# Mutating a helical minibinder against a TNase-like protein

The starting design was a 68-residue minibinder that laid its third helix against a TNase-like domain-containing protein from Hyphomicrobiales.

Target sequence, possibly one domain of the protein: MRVLLGAVIFILAAFPPQAQAQEVTGRASVIDGDTIEIRGQRIRFDGIDAPEARQRCEDASGKPYWCGKVSAEALDVYLARSRPTTCQIKGKSWDRLVGTCRRADGADVHKWMVQQGHAIDWPKYSRGRYAADQRQAQASNRGLWAGRFEWPCVVRGAKCE

Starting binder: MRLRYDPRRPAREFLRAAREMRAQATDPALREAIERFERMIERGRPPNQAYLVARAGLSPEQQELFDG

Co-folded model of the target and the binder:
């Protein structure tokens, strides 16, 4: 006659609710060369800086053109060729989310914009993440790098960092 | 002779090349890109801008066919 009272050890594992990685997916509308809108939510591309909407640049022949408009148009066509767009959200700045965006085929939108010379690397925020892509665009005289342009921060009257 | 930008080529030569290529293209995405380029040239967009915009997002193989 032996009754073994098994002690039930309950393990108190309090798992706090894990903050979900914020992700926004949908059909993107292009606001300008570094800002899109998905389902009413504006998303600023992290780590890159596109020409301002009314910025003028010079092409390879020295002729002026609306380089901010060209960057935005190229982005619009690029996104249309692999929908939807998905953005991983890093934070919020004023009325906009800030994030890193990809096309449905997995292509990095920020990398493409810099590689084609439609935006420049912004080292303060990218920590140099797009510096090699920018060097490739420069070496190939792509987009902005085919002629002369002012840095977007200068056009805004902002500190260039 | 393709659609790769060359500052020495007049817009009419790009337009002629685009029309010839569109007639031959069977890939829907490539055909749409050529049609977009053609429309932009017809509307007076400089060839360098039309080139940058129209080829955006094409695959490497499609870009090779577009560029020549």
């Amino acid at each position: 006659m032996r009754v073994l009272l098994g002690a039930v050890i309950f393990i108190l594992a309090a798992f706090p609710p894990q903050a979900q990685a914020q992700e926004v997916t949908g059909r993107a509308s292009v606001i300008d060369g570094d800002t899109i809108e998905i389902r009413g939510q504006r998303i600023r591309f992290d780590g890159i800086d596109a020409p301002e909407a009314r910025q003028r640049c010079e092409d390879a022949s020295g002729k002026p053109y609306w380089c901010g408009k060209v960057s935005a148009e190229a982005l619009d066509v690029y996104l249309a060729r692999s929908r939807p767009t998905t953005c991983q959200i890093k934070g919020k700045s004023w009325d906009r989310l800030v994030g890193t965006c990809r096309r449905a085929d997995g292509a990095d939108v920020h990398k493409w914009m810099v590689q084609q010379g439609h935006a420049i690397d912004w080292p303060k925020y990218s920590r140099g993440r797009y510096a090699a892509d920018q060097r490739q665009a420069q070496a190939s005289n792509r987009g902005l790098w085919a002629g002369r342009f002012e840095w977007p921060c200068v056009v805004r009257g902002a500190k260039c960092e | 002779m393709r659609l790769r930008y060359d500052p020495r080529r007049p817009a009419r030569e790009f337009l002629r090349a685009a029309r010839e290529m569109r007639a031959q293209a069977t890939d829907p995405a490539l055909r749409e890109a050529i049609e977009r380029f053609e429309r932009m040239i017809e509307r007076g967009r400089p060839p360098n801008q039309a080139y940058l915009v129209a080829r955006a997002g094409l695959s490497p193989e499609q870009q090779e066919l577009f560029d020549g």

Every structure and effect described here came from a computed prediction of the interface, and none was measured.

Along binder helix 3, Q49 rested against target Y65 and V70, L52 against target H118 and G143, and V53 against target E73. Binder A56 nestled among target A74, V77, Y78 and W112. Target R81 formed a salt bridge with binder E32 in helix 2, hydrogen-bonded to the backbone of binder A54 and A56, and touched binder L58. Binder R45, in a loop, formed a salt bridge with target E73.

Each variant was made from the best design so far, called the template. All mutations were in the binder.

## A33Y and G57F

With A33Y and G57F, predicted binding fell sharply. Binder A33, in helix 2, had grazed target R81, while G57, ending helix 3, had lightly touched target Y78, R81, R103 and W112. The variant could not be placed reliably. Aromatic rings may have crowded target R81, though neither mutation was tested alone.

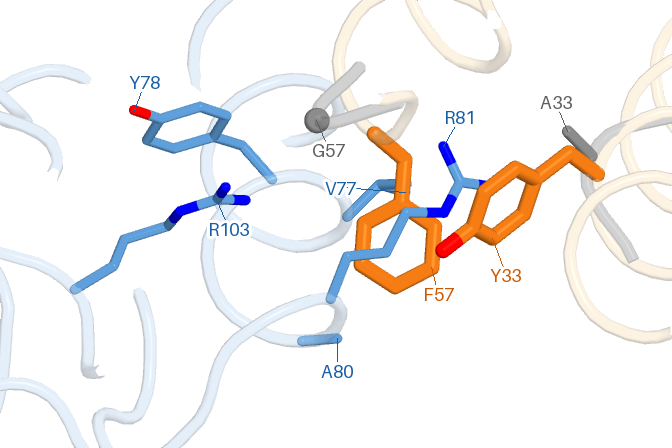
G57F and A33Y overlaid on the template's pose near target Y78, R81 and R103, with old side chains gray, new ones orange and target residues blue. Dashes in these pictures mark polar contacts in a single prediction; some don't hold up in repeat predictions, and the text doesn't count them.

## A33W, V53Y and G57E

Judged against the template, A33W, V53Y and G57E conferred greatly diminished predicted binding. Binder V53 had leaned on target E73, and binder A33 and G57 had bordered target R81. No dependable arrangement emerged. All three residues grew, which plausibly kept the helices from approaching closely.

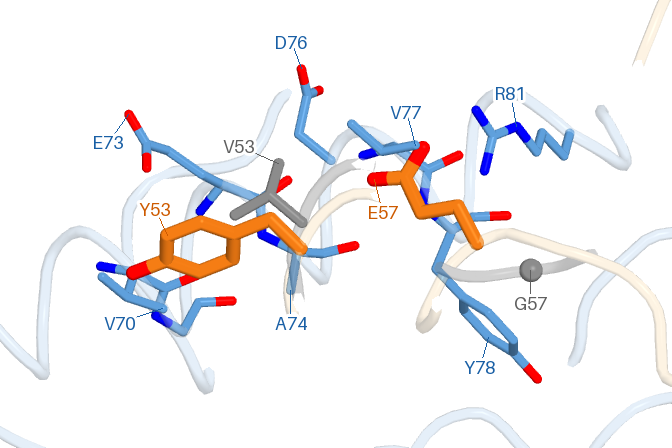
V53Y and G57E superimposed on the template's pose, with target E73, V77, Y78 and R81.

## N48H, L52I and V53G

N48H, L52I and V53G were predicted to make a much worse binder. Binder N48 had only brushed target D59, but L52 and V53 had supplied packing in the middle of helix 3. The new binding position was uncertain. Isoleucine branches closer to the backbone than leucine, and glycine removes a side chain and loosens helices, so both fit and stability may have suffered.

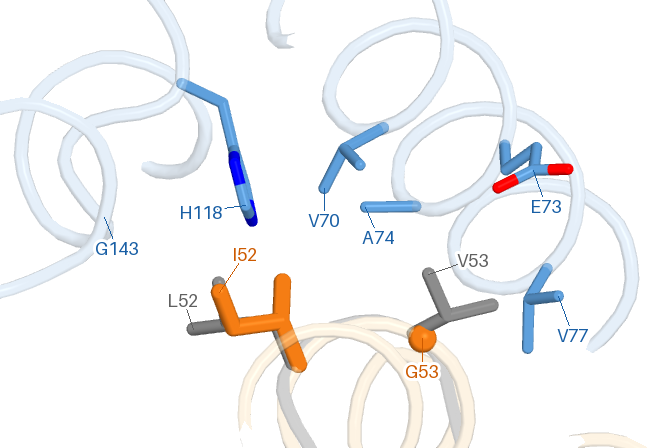
L52I and V53G laid onto the template's pose beside target V70, E73, H118 and G143.

## R55Y, A56S and G57A

The combination of R55Y, A56S and G57A was computed to be strongly unfavorable. Binder R55 had skimmed target R81 and Q116, and binder A56 had occupied a largely nonpolar niche. The variant's contacts could not be trusted. Burying a serine hydroxyl could have been costly, as could adding a methyl at position 57 or losing the arginine.

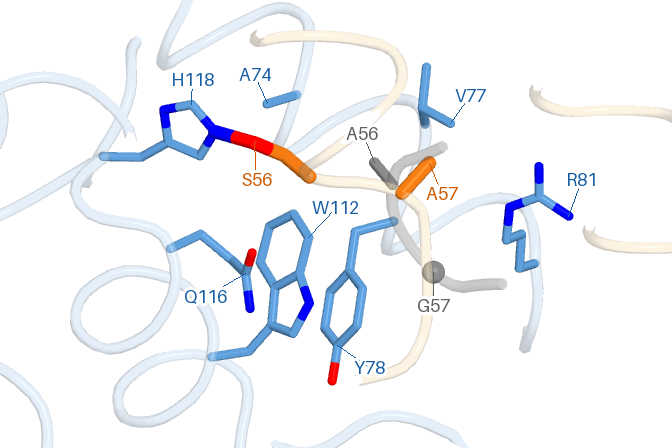
A56S and G57A among target A74, V77, Y78, R81 and W112.

## A54Y, R55K and A56Y

When A54Y, R55K and A56Y were made, modelled binding dropped steeply. Binder A54 and A56 had both offered their backbones to target R81, and the variant found no convincing placement. Lysine preserved the charge at position 55, so the bulky tyrosines seemed the likelier cause, particularly beside target W112.

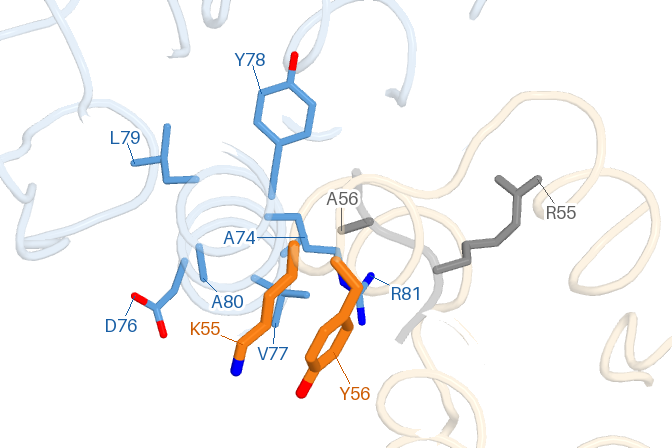
A56Y and R55K overlaid on the template's pose near target A74, V77, Y78 and R81.

## Q49H and L58F

Relative to the template, Q49H and L58F gave much weaker predicted binding. Binder Q49 had met target Y65 and V70, while binder L58, just past helix 3, had met target R81. The new complex was too uncertain to interpret. A rigid ring may have fitted poorly at either position.

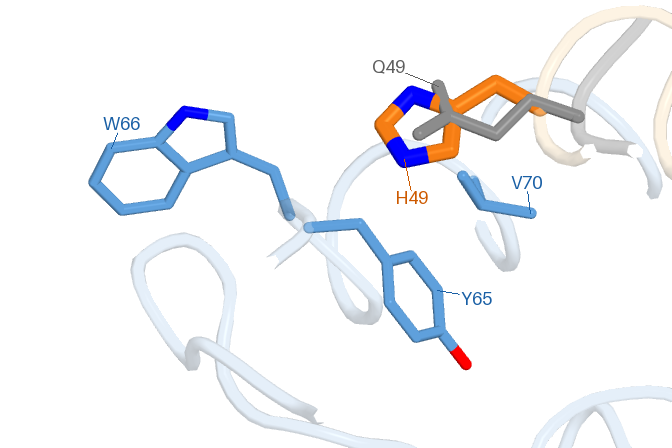
Q49H beside target Y65, W66 and V70.

## N48H and A56E

N48H with A56E was expected to be a far poorer binder. Binder N48 had contributed little contact, whereas A56 had been enclosed by target A74, V77, Y78 and W112. No reliable complex was obtained. Pushing a carboxylate into that nonpolar niche was a plausible cause, although the histidine's effect was not isolated.

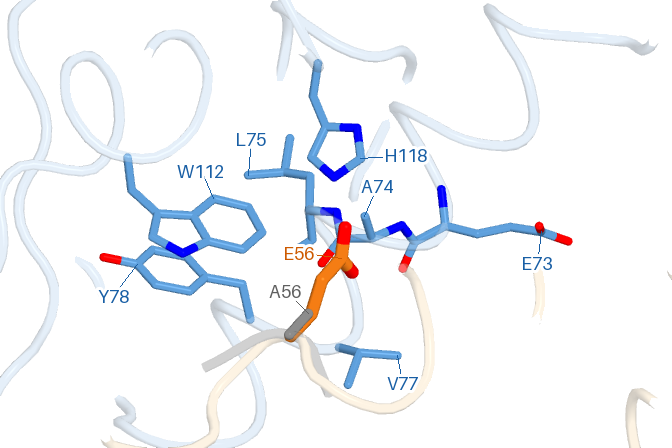
A56E superimposed on the template's pose among target A74, V77, Y78 and W112.

## R36G and A54I

R36G with A54I was unfavorable in the prediction. Binder R36, in helix 2, had lain against target V77, with its charge close to the similarly positive target R81. The variant's placement was doubtful. Any relief from repulsion may have been outweighed by lost packing, or by glycine and isoleucine supporting helices less well than the residues they replaced.

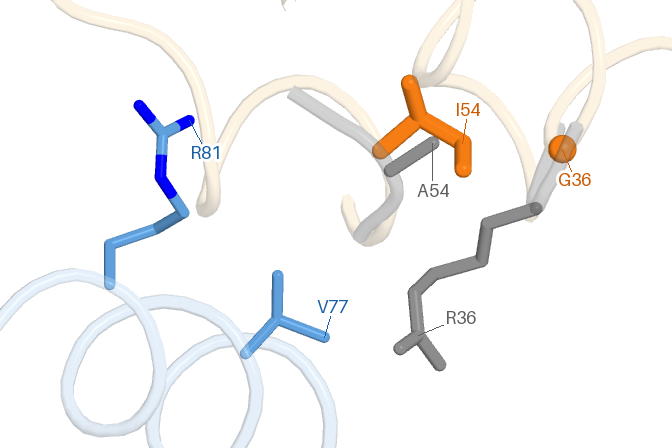
R36G and A54I with target V77 and R81.

## E32V

With E32V alone, predicted binding went down sharply. Binder E32 had paired with target R81, and without it the binder had no well-defined position. Valine has neither the charge nor the reach for that salt bridge, suggesting that the pair helped anchor helix 2.

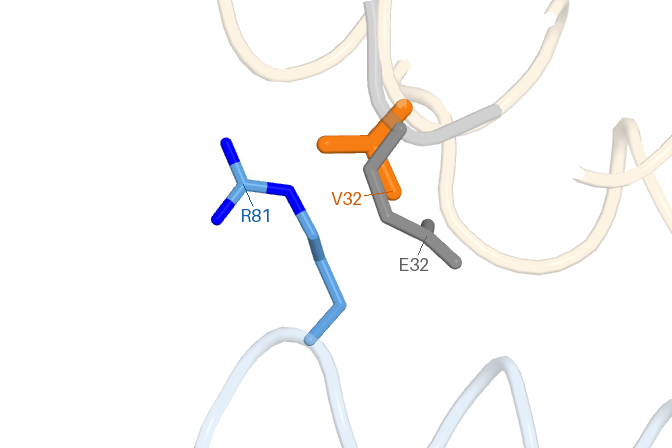
E32V near target R81.

## N48Y

Judged against the template, N48Y conferred greatly improved predicted binding. The asparagine, early in helix 3, had scarcely reached target D59. Tyrosine hydrogen-bonded to the backbone of target G143 and lay against target A146. Its longer side chain apparently spanned a gap, offering both a packing surface and a polar tip. This variant became the template.

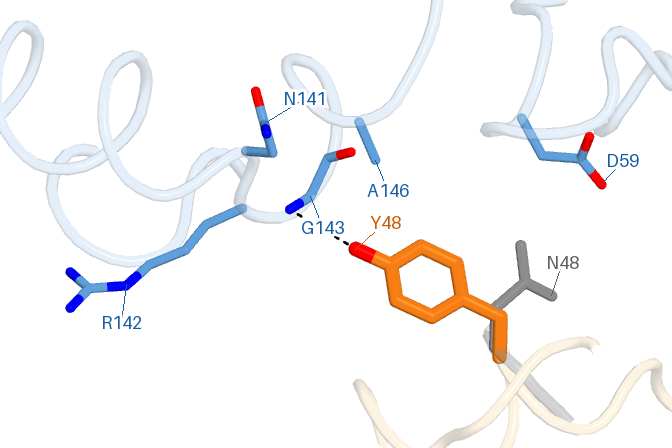
N48Y with target D59, R142, G143 and A146.

## A33E, A56W and L58D

A33E, A56W and L58D yielded a much worse predicted binder. Binder A33 and L58 had adjoined target R81, where acidic residues might seem suitable, but no credible placement resulted. Tryptophan probably overfilled the niche that had held binder A56, and losing the leucine's packing may also have mattered.

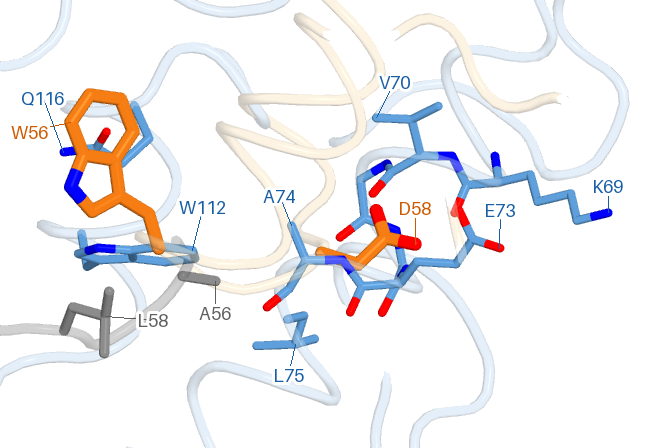
A56W and L58D laid onto the template's pose, with target E73, A74, W112 and Q116.

## V53K

V53K was modelled as highly unfavorable. Binder V53 had pressed against target E73, but lysine gave no dependable complex in which to look for a salt bridge. The site may have needed compact packing more than an opposite charge.

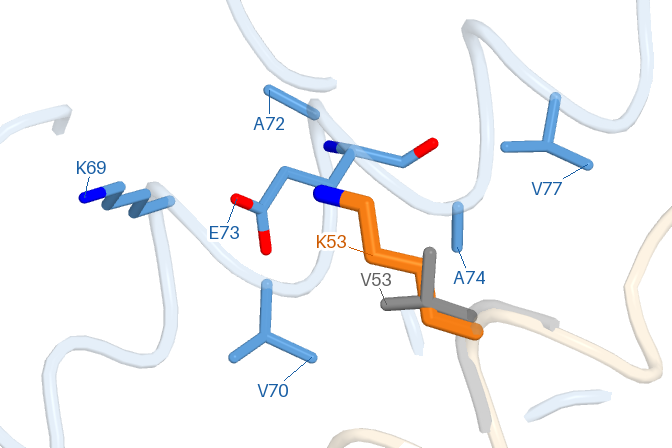
V53K overlaid on the template's pose near target V70, E73 and V77.

## P7S

When P7S was made, predicted binding went down. Neither residue at this binder loop position contacted the target consistently. Elsewhere, binder R45 came near the like charge of target K69. Removing proline may have loosened the loop, but the local contacts did not explain the loss.

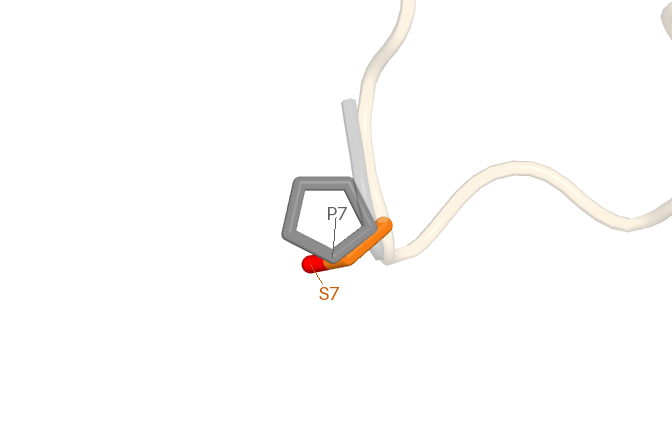
P7S, with no target residue near enough to draw.

## I34V and Q49M

Compared with the template, I34V and Q49M conferred improved predicted binding. Binder position 34, in helix 2, had no lasting target contact before or after. At position 49, glutamine's contacts with target Y65 and V70 gave way to methionine's with target K69 and V70. A flexible nonpolar chain plausibly suited the valine and the lysine's hydrocarbon stem, although the two mutations were not separated.

Binder Y5 gained a hydrogen bond to target D59, binder Y48 settled against that same aspartate, and binder P7 reached target S61. Binder R36 no longer sat close to target R81, binder A54 lost its backbone bond to that arginine, and binder A56 lost its packing with target Y78. Both mutations were carried forward.

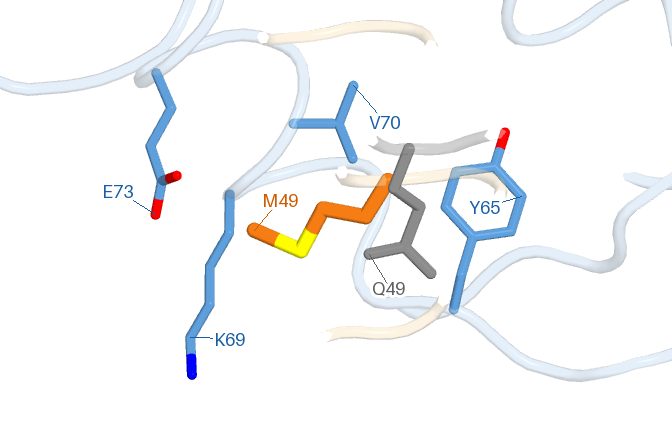
Q49M among target Y65, K69, V70 and E73.

## P7S, R8S and F14L

P7S, R8S and F14L were predicted to make a better binder. Binder S7 hydrogen-bonded to target S61, which proline had simply rested against, and binder S8 made a faint new contact there. Binder position 14, in helix 1, still had no steady target partner. Binder R55 gained a hydrogen bond to target Q116, while binder Y5 lost its bond to target D59 and binder V53 its packing with target V70.

P7S alone had hurt the earlier template. Serine may have become useful once the loop lay near target S61, or the accompanying mutations may have supplied the gain. All three entered the template.

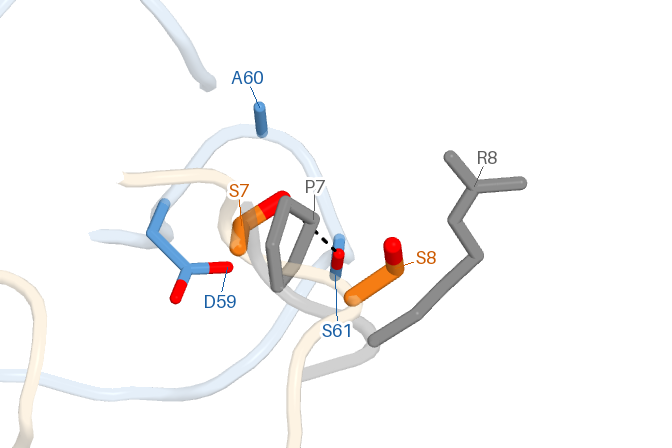
P7S and R8S beside target D59, A60 and S61.

## L52F

L52F was strongly unfavorable for computed binding. Binder L52 had fitted between target V70, H118 and G143, and phenylalanine left the placement unresolved. Both residues are hydrophobic, so the ring's size and shape were the likely problem.

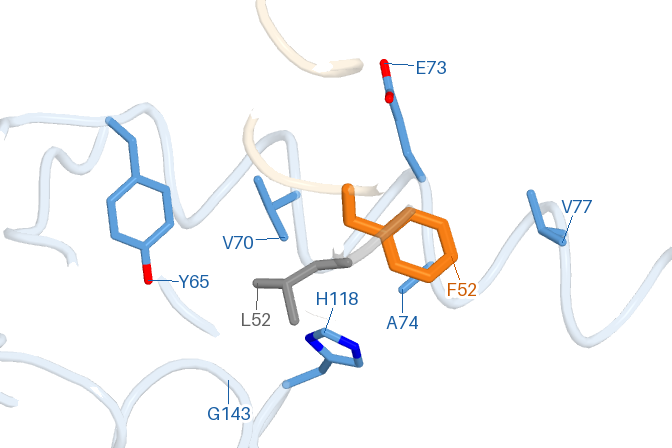
L52F among target V70, A74, H118 and G143.

## R55S

With R55S, expected binding fell greatly. Binder R55 had hydrogen-bonded to target Q116 despite lying near the positive target R142, whereas serine kept no steady contact. Binder P46 also left target Y65, and regained backbone bonds from binder A54 and A56 to target R81 did not compensate. Arginine's reach apparently mattered more than the nearby repulsion.

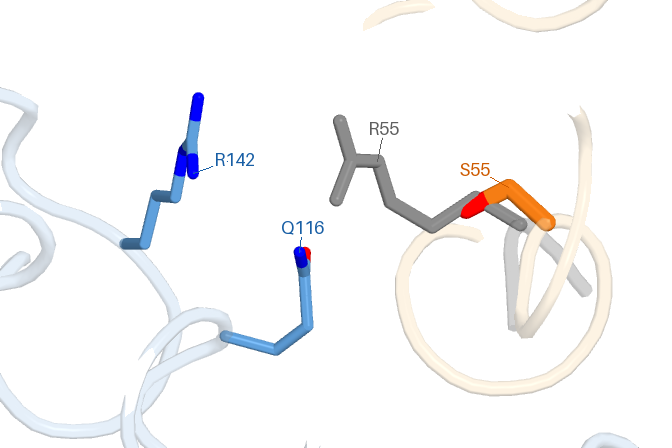
R55S with target Q116 and R142.

## G57Y

Against the template, G57Y conferred far weaker predicted binding. The backbone of binder G57 had hydrogen-bonded to target R81, and the tyrosine variant could not be positioned with confidence. Glycine probably allowed a close approach, or a backbone turn at the helix end, that tyrosine could not.

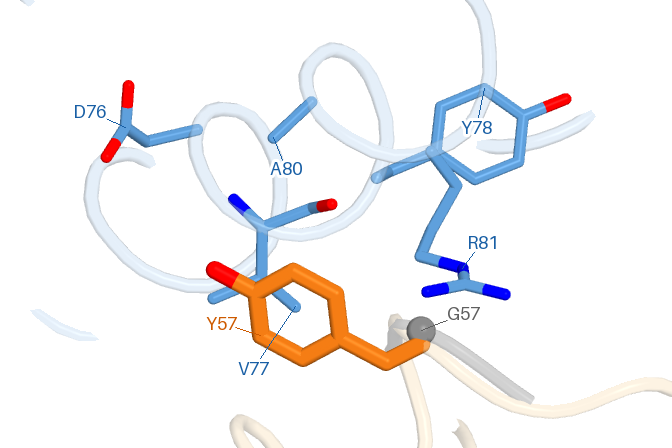
G57Y superimposed on the template's pose near target V77, Y78 and R81.

## The final design

The best design carried P7S, R8S, F14L, I34V, N48Y and Q49M. Its interface was modelled confidently, and its predicted binding was far better than the starting design's.

Final binder: MRLRYDSSRPARELLRAAREMRAQATDPALREAVERFERMIERGRPPYMAYLVARAGLSPEQQELFDG

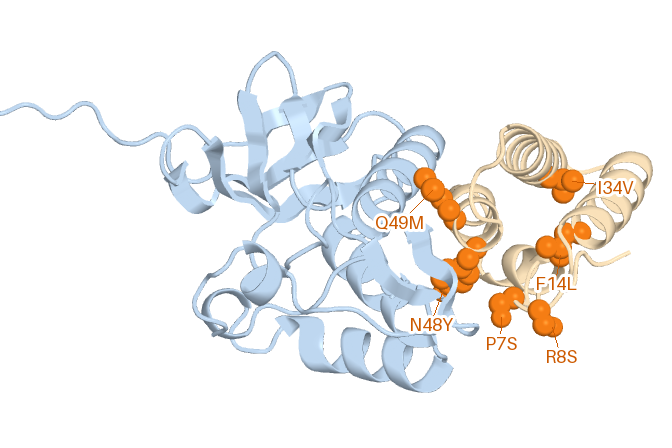
The final complex, with the target pale blue, the binder pale orange and the side chains changed from the start as orange spheres.

## What this target wanted from a binder

The predictions favored a closely fitting helix 3. Tyrosine at binder position 48, reaching the backbone of target G143, gave the only gain traceable to a single mutation. The favored helix also had methionine at 49 against target K69 and V70, leucine at 52 beside target H118, and compact valine at 53 against target E73. It ended in small residues, with alanine at 56 among target A74, V77 and W112, and glycine at 57 by target R81.

Around this core, the predictions favored long polar side chains, with binder E32 paired to target R81 and binder R55 to target Q116. Binder S7 bonded to target S61, but was favored only alongside other mutations. Salt bridges from binder R45 and D67 to target E73 and R142, respectively, were present but untested.

The predictions argued against aromatic rings at binder positions 52 and 57, lysine at 53, and short uncharged replacements at 32 and 55. Every variant that replaced binder A56 also fared much worse, though each carried other mutations. Added bulk was favored where it could span a gap at the rim, while the closely packed center was best kept compact.